# Shaping a nanobody against TusB/DsrH

An aspartate on a loop of the sulfur relay protein TusB/DsrH from Spongiibacter is touched by three residues of our starting nanobody. The site around it also includes strands carrying a tyrosine and an isoleucine, and a helix with two glutamates and a leucine. All structures and binding effects here, however believable, are computed rather than measured.

Target sequence: MTLHILQTRQSLQRALPAIAAEDCLLLLADACYLALSDTLPKSHSVYALTDDAILRGITLPDTISGIDMAEFVELSGQHTHSASW

Starting nanobody: QVQLVESGGGSVQAGGSLRLSCAASGYTSSIHIMGWFRQAPGKEREGVAALATGISKTYYADSVKGRFTVSLDNAKNTVYLQMNSLKPEDTALYYCAAALRANNKWDRPEYYDYWGQGTQVTVSA

Predicted complex (target, then binder):
């Protein structure tokens, strides 16, 4: 299982070919704006750093799990690999 | 496919304790949330407790906070609900449920993909 860390709006397009069936996505920084569009894969779990969303005035939809920094560390430890895009 | 089998229900006097178990099988690595729900006769199904497995985060309904504890045994793919200080109001059919995707609505049944058959808990005065 890979955790795909997205940091910009363009990160999703770069990551898409590498996302496997049991992989997860994490939205950081400007990638949190992806929560406002219908572009995220619906078959995968998506997390977002709550502080980054709040700073940008984004209310996360019900389908995205907001997490804090401690939970981010836990999530990273639960995955065998992480990839930043 | 995921299958969920609950056990541990029964009758107990008020103030007593019970431990419910939910054994998961099938594609359990795809489970991101394990939840416990309950339904008393004439009432709507309500969320009781849940565990988000990837972030080790637990959630509790206000009515059970401090009395119930949800936990996970990864080796057995089994989630537990330890119920202490039971009250007659806790009498209900208890269901285990699993969600394949992370979400912000741990207590909403519509976000859960798989359900067990339920186990009865009866608390007498």
């Amino acid at each position: 299982m890979t955790l795909h860390i997205l940091q910009t709006r363009q990160s999703l397009q770069r990551a898409l070919p590498a996302i496997a069936a049991e992989d997860c996505l994490l939205l950081l920084a400007d990638a949190c704006y992806l929560a406002l569009s219908d572009t995220l894969p619906k078959s995968h779990s998506v997390y977002a750093l709550t502080d980054d969303a709040i700073l940008r005035g984004i209310t996360l939809p019900d389908t995205i799990s907001g997490i804090d920094m401690a939970e981010f560390v836990e999530l990273s430890g639960q995955h065998t690999h992480s990839a930043s895009w | 496919q995921v299958q969920l089998v609950e056990s541990g229900g029964g009758s107990v006097q008020a103030g007593g304790s019970l431990r419910l178990s939910c054994a998961a099988s099938g594609y359990t690595s795809s489970i991101h949330i394990m939840g416990w729900f309950r339904q008393a006769p004439g009432k709507e199904r309500e969320g009781v407790a849940a565990l988000a497995t990837g972030i080790s985060k637990t959630y509790y309904a206000d009515s059970v906070k401090g009395r119930f504890t949800v936990s996970l045994d990864n080796a057995k793919n089994t989630v537990y609900l330890q119920m202490n200080s039971l009250k007659p109001e806790d009498t209900a059919l208890y269901y285990c449920a699993a969600a394949l995707r992370a979400n912000n609505k741990w207590d909403r049944p519509e976000y859960y993909d798989y359900w067990g058959q339920g186990t009865q808990v009866t608390v007498s005065a």

Numbering is sequential along each chain, with no antibody scheme applied. The aspartate is target D62. The binder's CDR3 meets it and reaches across to target S45 and Y47, while CDR2 lies against the helix. Each variant is made from, and compared with, the best design so far, called the reference. Mutations are always in the binder.

## G54->L

G54 in CDR2 only grazes target E74, L75 and Q78. With leucine, computed binding goes up, and this variant becomes the reference. L54 rests against target L75 and Q78, and the added nonpolar contact probably outweighs a lost hydrogen bond between binder S29 and target E22.

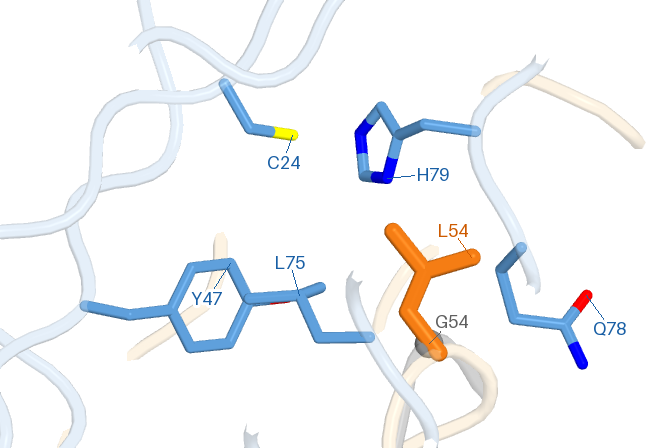
G54->L, with the old residue gray, the new one orange, and target C24, Y47, L75, Q78 and H79 blue. Each close-up shows one of several predicted models, with close polar atoms joined by dashes; the description keeps to bonds found in a majority of the models.

## N104->Y

N104 in CDR3 lies against target D62, and their backbones share a hydrogen bond. Tyrosine is predicted to be very damaging. Both contacts survive, but binder I55 loses target I67, suggesting that the ring shifts how the nanobody sits.

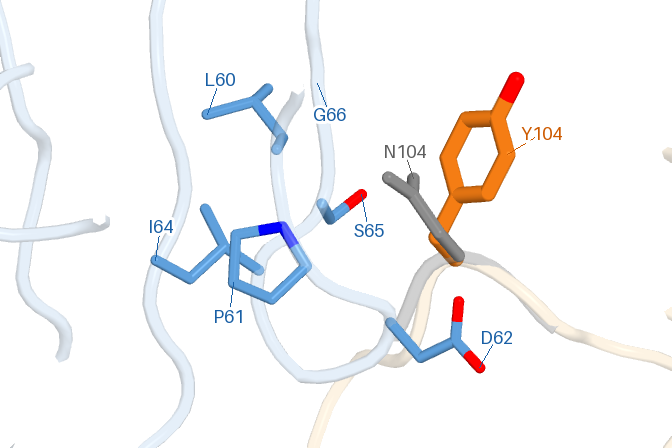
N104->Y beside target D62, I64 and G66.

## Y111->F

In the reference, Y111 of CDR3 leans on target D62, without the hydrogen bond it made in the starting design. Predicted affinity increases with phenylalanine, and the mutation is kept. F111 makes the same contact, so the benefit may come from no longer burying an unpaired hydroxyl.

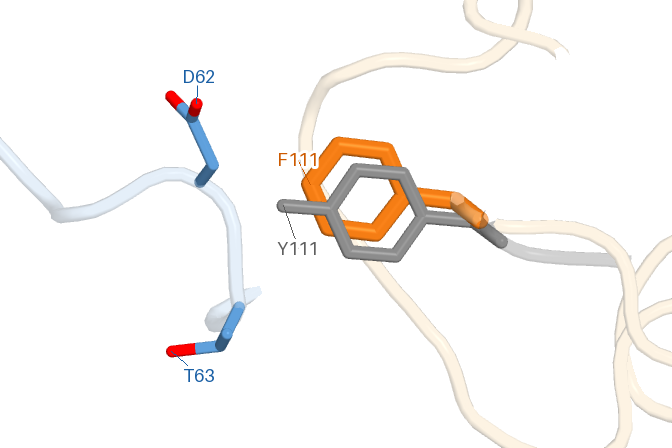
Y111->F beside target D62 and T63.

## R108->K

R108 in CDR3 has no stable contact with the target at this stage. Lysine is predicted to be harmless but brings no gain, so R108 stays. K108 finds no steady partner either, and keeping the charge plausibly leaves little to change.

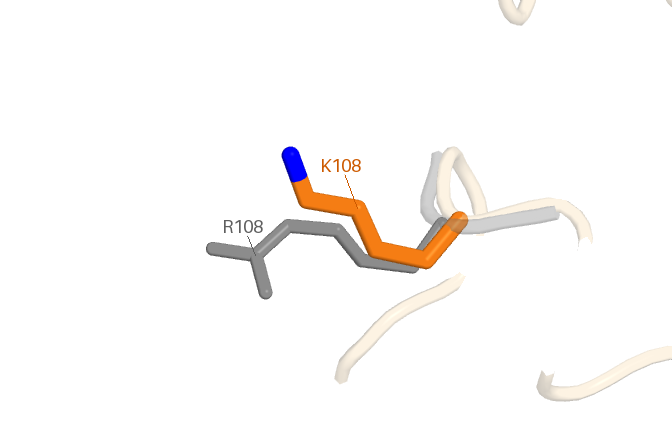
R108->K, with no target residue near enough to draw.

## K57->R

K57 in CDR2 lies along target E71 and forms a salt bridge with it. With arginine, computed binding is about level, and the reference keeps K57. R57 retains the bridge and exchanges the packing for a hydrogen bond to the backbone of target G66, apparently an even trade.

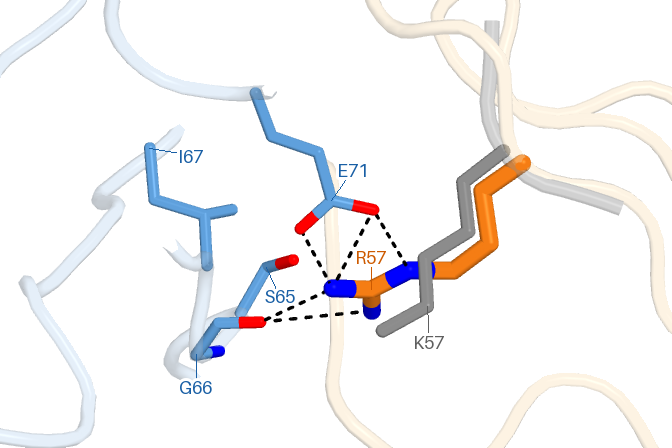
K57->R near target G66 and E71.

## I55->R and A102->T

I55 in CDR2 nestles among target I67, E71 and L75. A102 in CDR3 touches target Y47 and hydrogen-bonds through its backbone to target S45. Together, the mutations are predicted to be severely harmful. No reliable bound structure emerges. Either a charge in a greasy patch or a branched side chain in a tight space could be responsible.

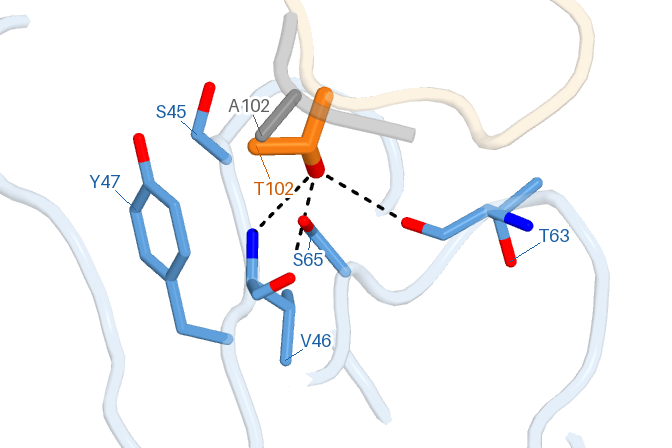
A102->T near target S45, Y47 and S65.

## A102->F

Here A102, the partner of target S45 and Y47, changes alone. Predicted affinity decreases steeply. F102 keeps the backbone hydrogen bond but contacts target S65 instead of Y47. Binder I55 and N103 gain packing contacts, while binder K57, R101 and F111 each lose one. The ring seems too large to fit without rearranging the interface.

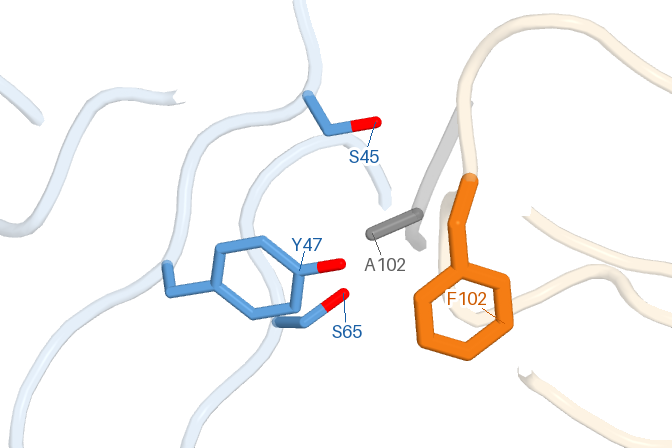
A102->F among target S45, Y47 and S65.

## A102->G and N103->Y

This variant removes the methyl of A102, which meets target Y47, and enlarges N103, which only brushes target residues 62 to 65. Computed binding goes down sharply. G102 still bonds to target S45 but loses the tyrosine contact, and Y103 settles on target T63. The missing methyl is a plausible cause, although the two mutations cannot be separated.

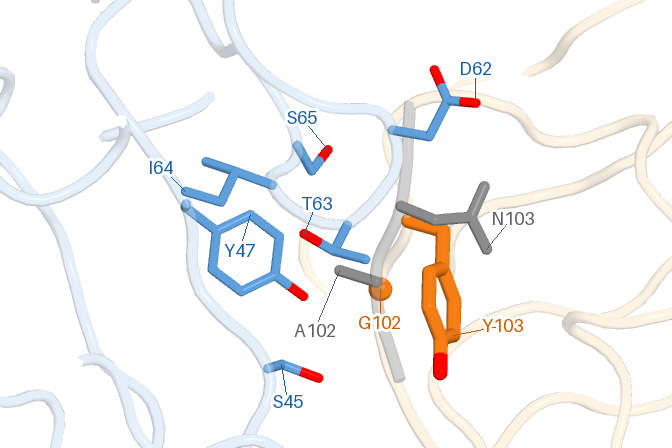
A102->G and N103->Y with target S45, Y47 and T63.

## L54->R and N103->T

L54 covers target L75 and Q78, while N103 skims the target's D62 loop. The pair of mutations is predicted to be highly damaging. R54 moves to target M1 and hydrogen-bonds to target H79, T103 bonds to the backbone of target D62, and several neighbouring contacts shift. The new polar bonds apparently fail to repay the lost packing.

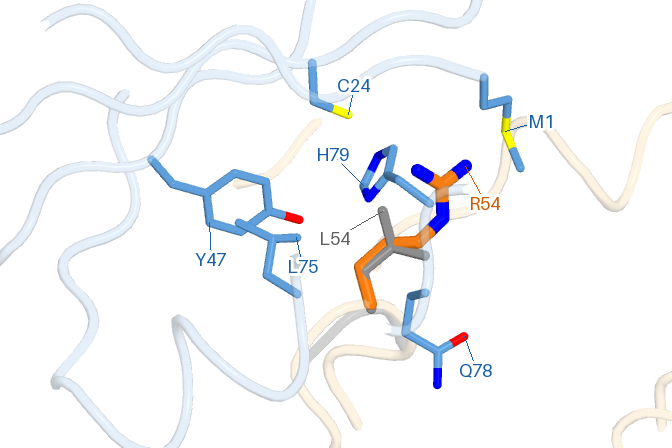
L54->R near target M1, L75, Q78 and H79.

## L54->N

Now L54 alone, against target L75 and Q78, becomes a polar residue of similar size. Predicted affinity decreases greatly. N54 keeps target L75, loses target Q78 and hydrogen-bonds to target Y47, as binder H32 now does too. Taken with glycine, this suggests that the position rewards nonpolar surface.

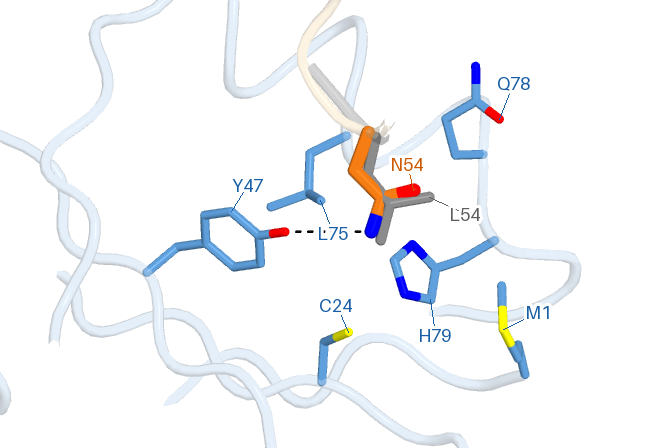
L54->N near target Y47, L75 and Q78.

## M34->V and K105->A

M34 in CDR1 has no lasting target contact, and K105 in CDR3 touches target D62. The combination is predicted to be helpful and becomes the reference. V34 also lacks a steady partner, and A105 still touches target D62. Binder I55 gains target Y47, and binder N104 recovers the hydrogen bonds it had in the starting design to the backbones of target I64 and G66. The loops may seat better, though neither mutation can be credited alone.

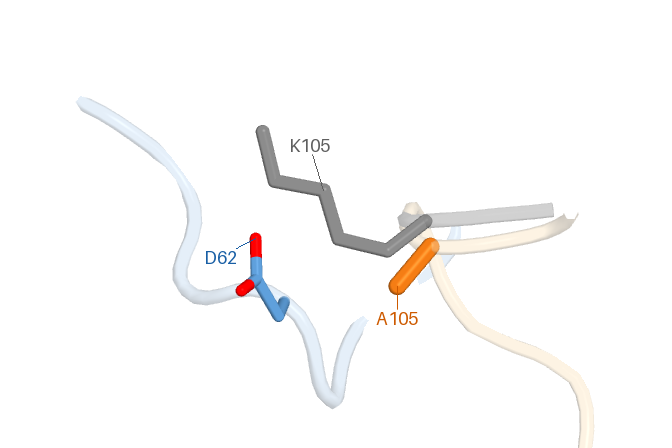
K105->A beside target D62.

## N103->D and N104->F

N103 has only glancing contacts, whereas N104 now bonds to the backbones of target D62, I64 and G66. With both replaced, computed binding goes far down. The complex cannot be modelled with confidence. Phenylalanine lacks the amide's hydrogen-bonding groups, and aspartate may be repelled by target D62, so either could contribute.

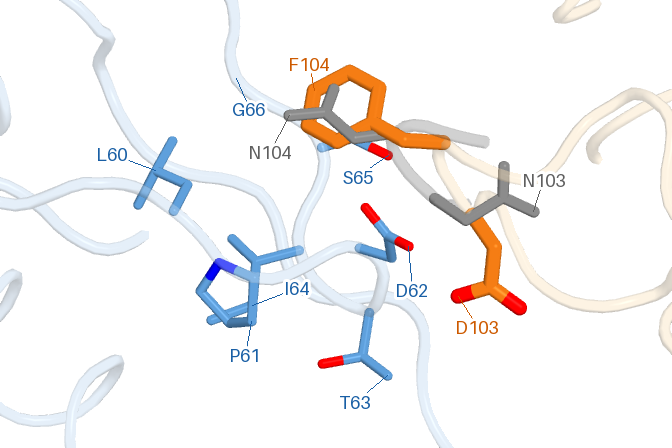
N103->D and N104->F along target residues 60 to 66.

## I55->Y

I55 now fits among target Y47, I67, E71 and L75. Tyrosine here is predicted to be very harmful. Y55 loses target L75, although it adds contact with target E74 and a hydrogen bond to target S65. A long, flat ring probably fills this hollow less well than a compact aliphatic group.

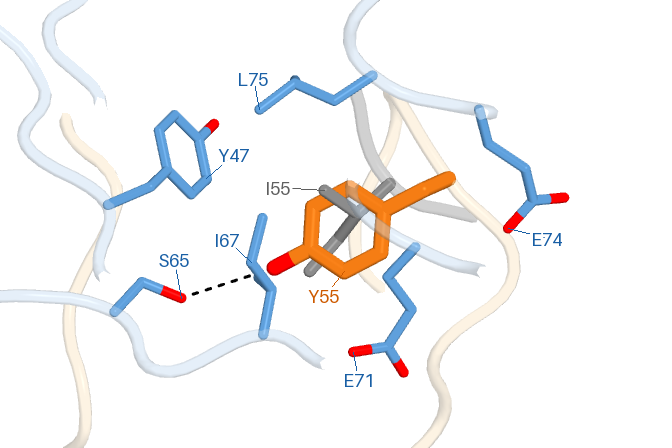
I55->Y among target Y47, S65, I67, E71, E74 and L75.

## N103->D and R108->L

N103 sits lightly beside target D62, with which R108 forms a salt bridge in the current reference. Predicted affinity decreases substantially in this variant. D103 remains marginal, L108 has no steady contact, and binder R101 lets go of target residues 42 to 44. Both mutations make CDR3 more negative, which likely suits the target's aspartate poorly.

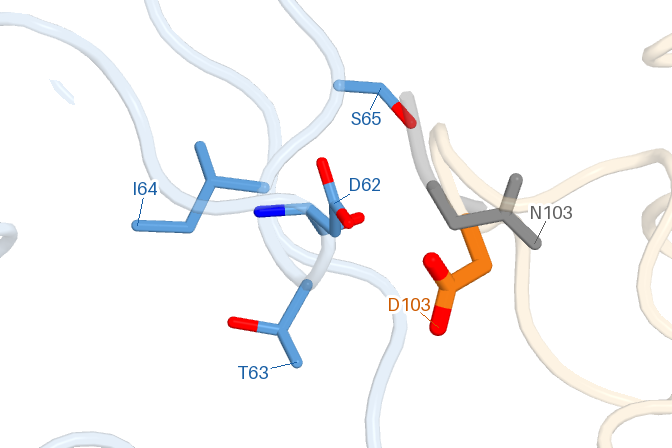
N103->D beside target D62, T63, I64 and S65.

## I55->L

Leucine is an isomer of I55, the residue touching target Y47, I67, E71 and L75. The swap is predicted to be strongly damaging. L55 reaches only the target helix, at E71, E74 and L75, and binder L54 and N104 each lose a contact. Shape appears to matter as well as hydrophobicity, since isoleucine spans both the strands and the helix.

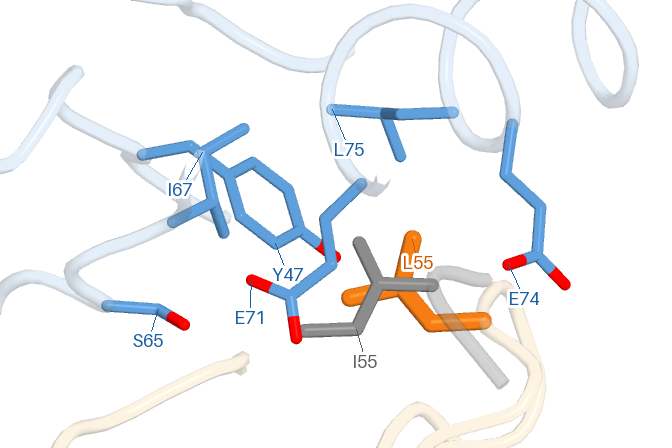
I55->L among target Y47, I67, E71, E74 and L75.

## H32->Q and A102->W

H32 in CDR1 and the backbone of A102 both hydrogen-bond to target S45, and A102 also meets target Y47. Computed binding goes down heavily with these mutations. No dependable complex is predicted. Given the phenylalanine result, crowding by tryptophan is likely, while the effect of glutamine remains unknown.

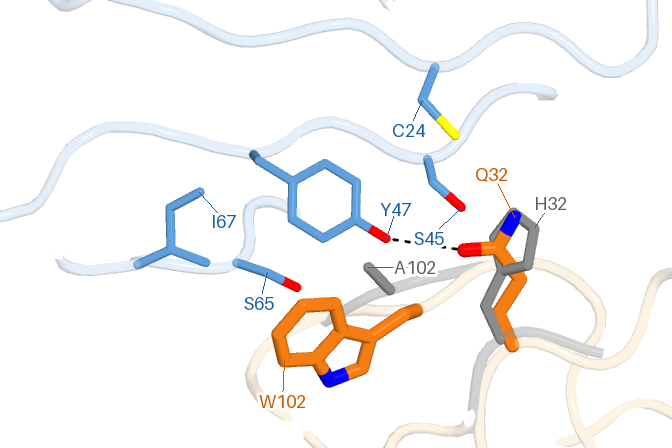
H32->Q and A102->W near target C24, S45 and Y47.

## R101->E

R101 in CDR3 bonds to the backbone of target K42 and stretches over target S43 and H44. Reversing its charge is predicted to be severely harmful. E101 hardly reaches this loop, and binder N104 loses its bonds to target I64 and G66. Arginine can donate a hydrogen bond to a backbone carbonyl and the shorter glutamate cannot, which may loosen CDR3.

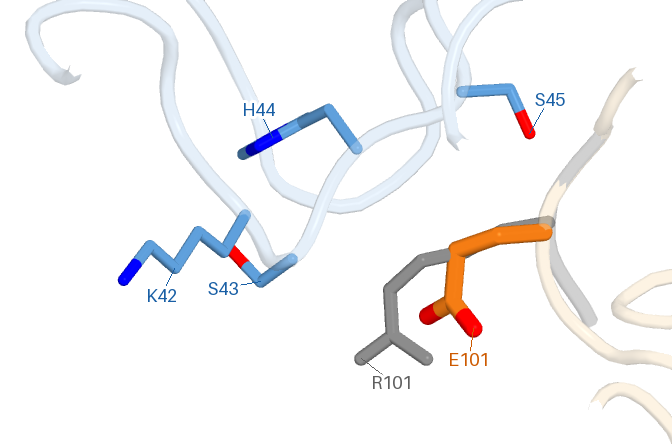
R101->E beside target K42, S43, H44 and S45.

## N104->R

N104 holds target D62 and the backbones of target I64 and G66. With arginine, predicted affinity decreases markedly. R104 retains only the D62 contacts, and binder R101 and F111 each lose some packing. Like tyrosine, arginine is probably too bulky for the place where a short amide fits.

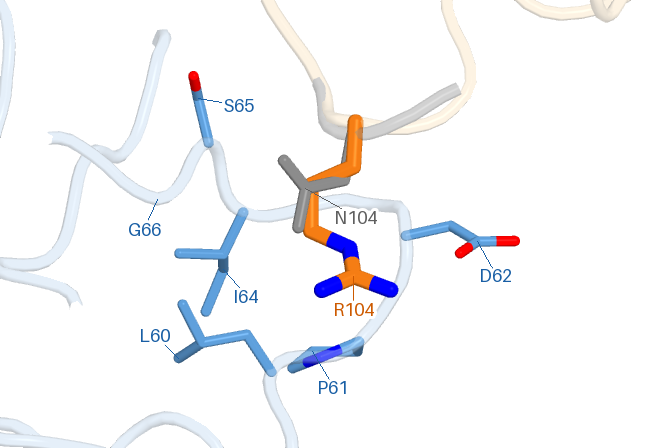
N104->R beside target D62, I64 and G66.

## The resulting design

The best design carries M34->V, G54->L, K105->A and Y111->F. Its computed binding is far above that of the start, and its interface is modelled with confidence.

Final nanobody: QVQLVESGGGSVQAGGSLRLSCAASGYTSSIHIVGWFRQAPGKEREGVAALATLISKTYYADSVKGRFTVSLDNAKNTVYLQMNSLKPEDTALYYCAAALRANNAWDRPEFYDYWGQGTQVTVSA

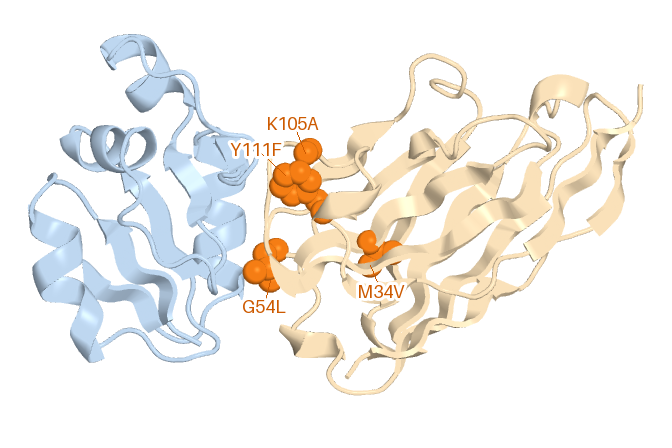
The final complex, with the target pale blue, the binder pale orange and the changed side chains as orange spheres.

## What this target wants from a binder

In CDR2, the predictions favor well-fitted aliphatic side chains: leucine at 54 against target L75 and Q78, and isoleucine at 55 between the helix and target Y47 and I67. Beside them, binder S56 bonds to target E74, and either lysine or arginine at 57 pairs with target E71.

In CDR3, they favor arginine at 101 along target residues 42 to 44, a small alanine at 102 against target Y47, and asparagine at 104 for bonding to the target backbone. Binder H32 and A102 share target S45. Around target D62, the predicted preferences are phenylalanine over tyrosine at 111, probably a positive charge at 108, and alanine at 105 when accompanied by valine at 34.

The predictions argue against bulk at binder positions 102 and 104, polar residues at 54, a different shape at 55, and added negative charge in CDR3. In these models, a new hydrogen bond seldom makes up for the loss of a close nonpolar fit.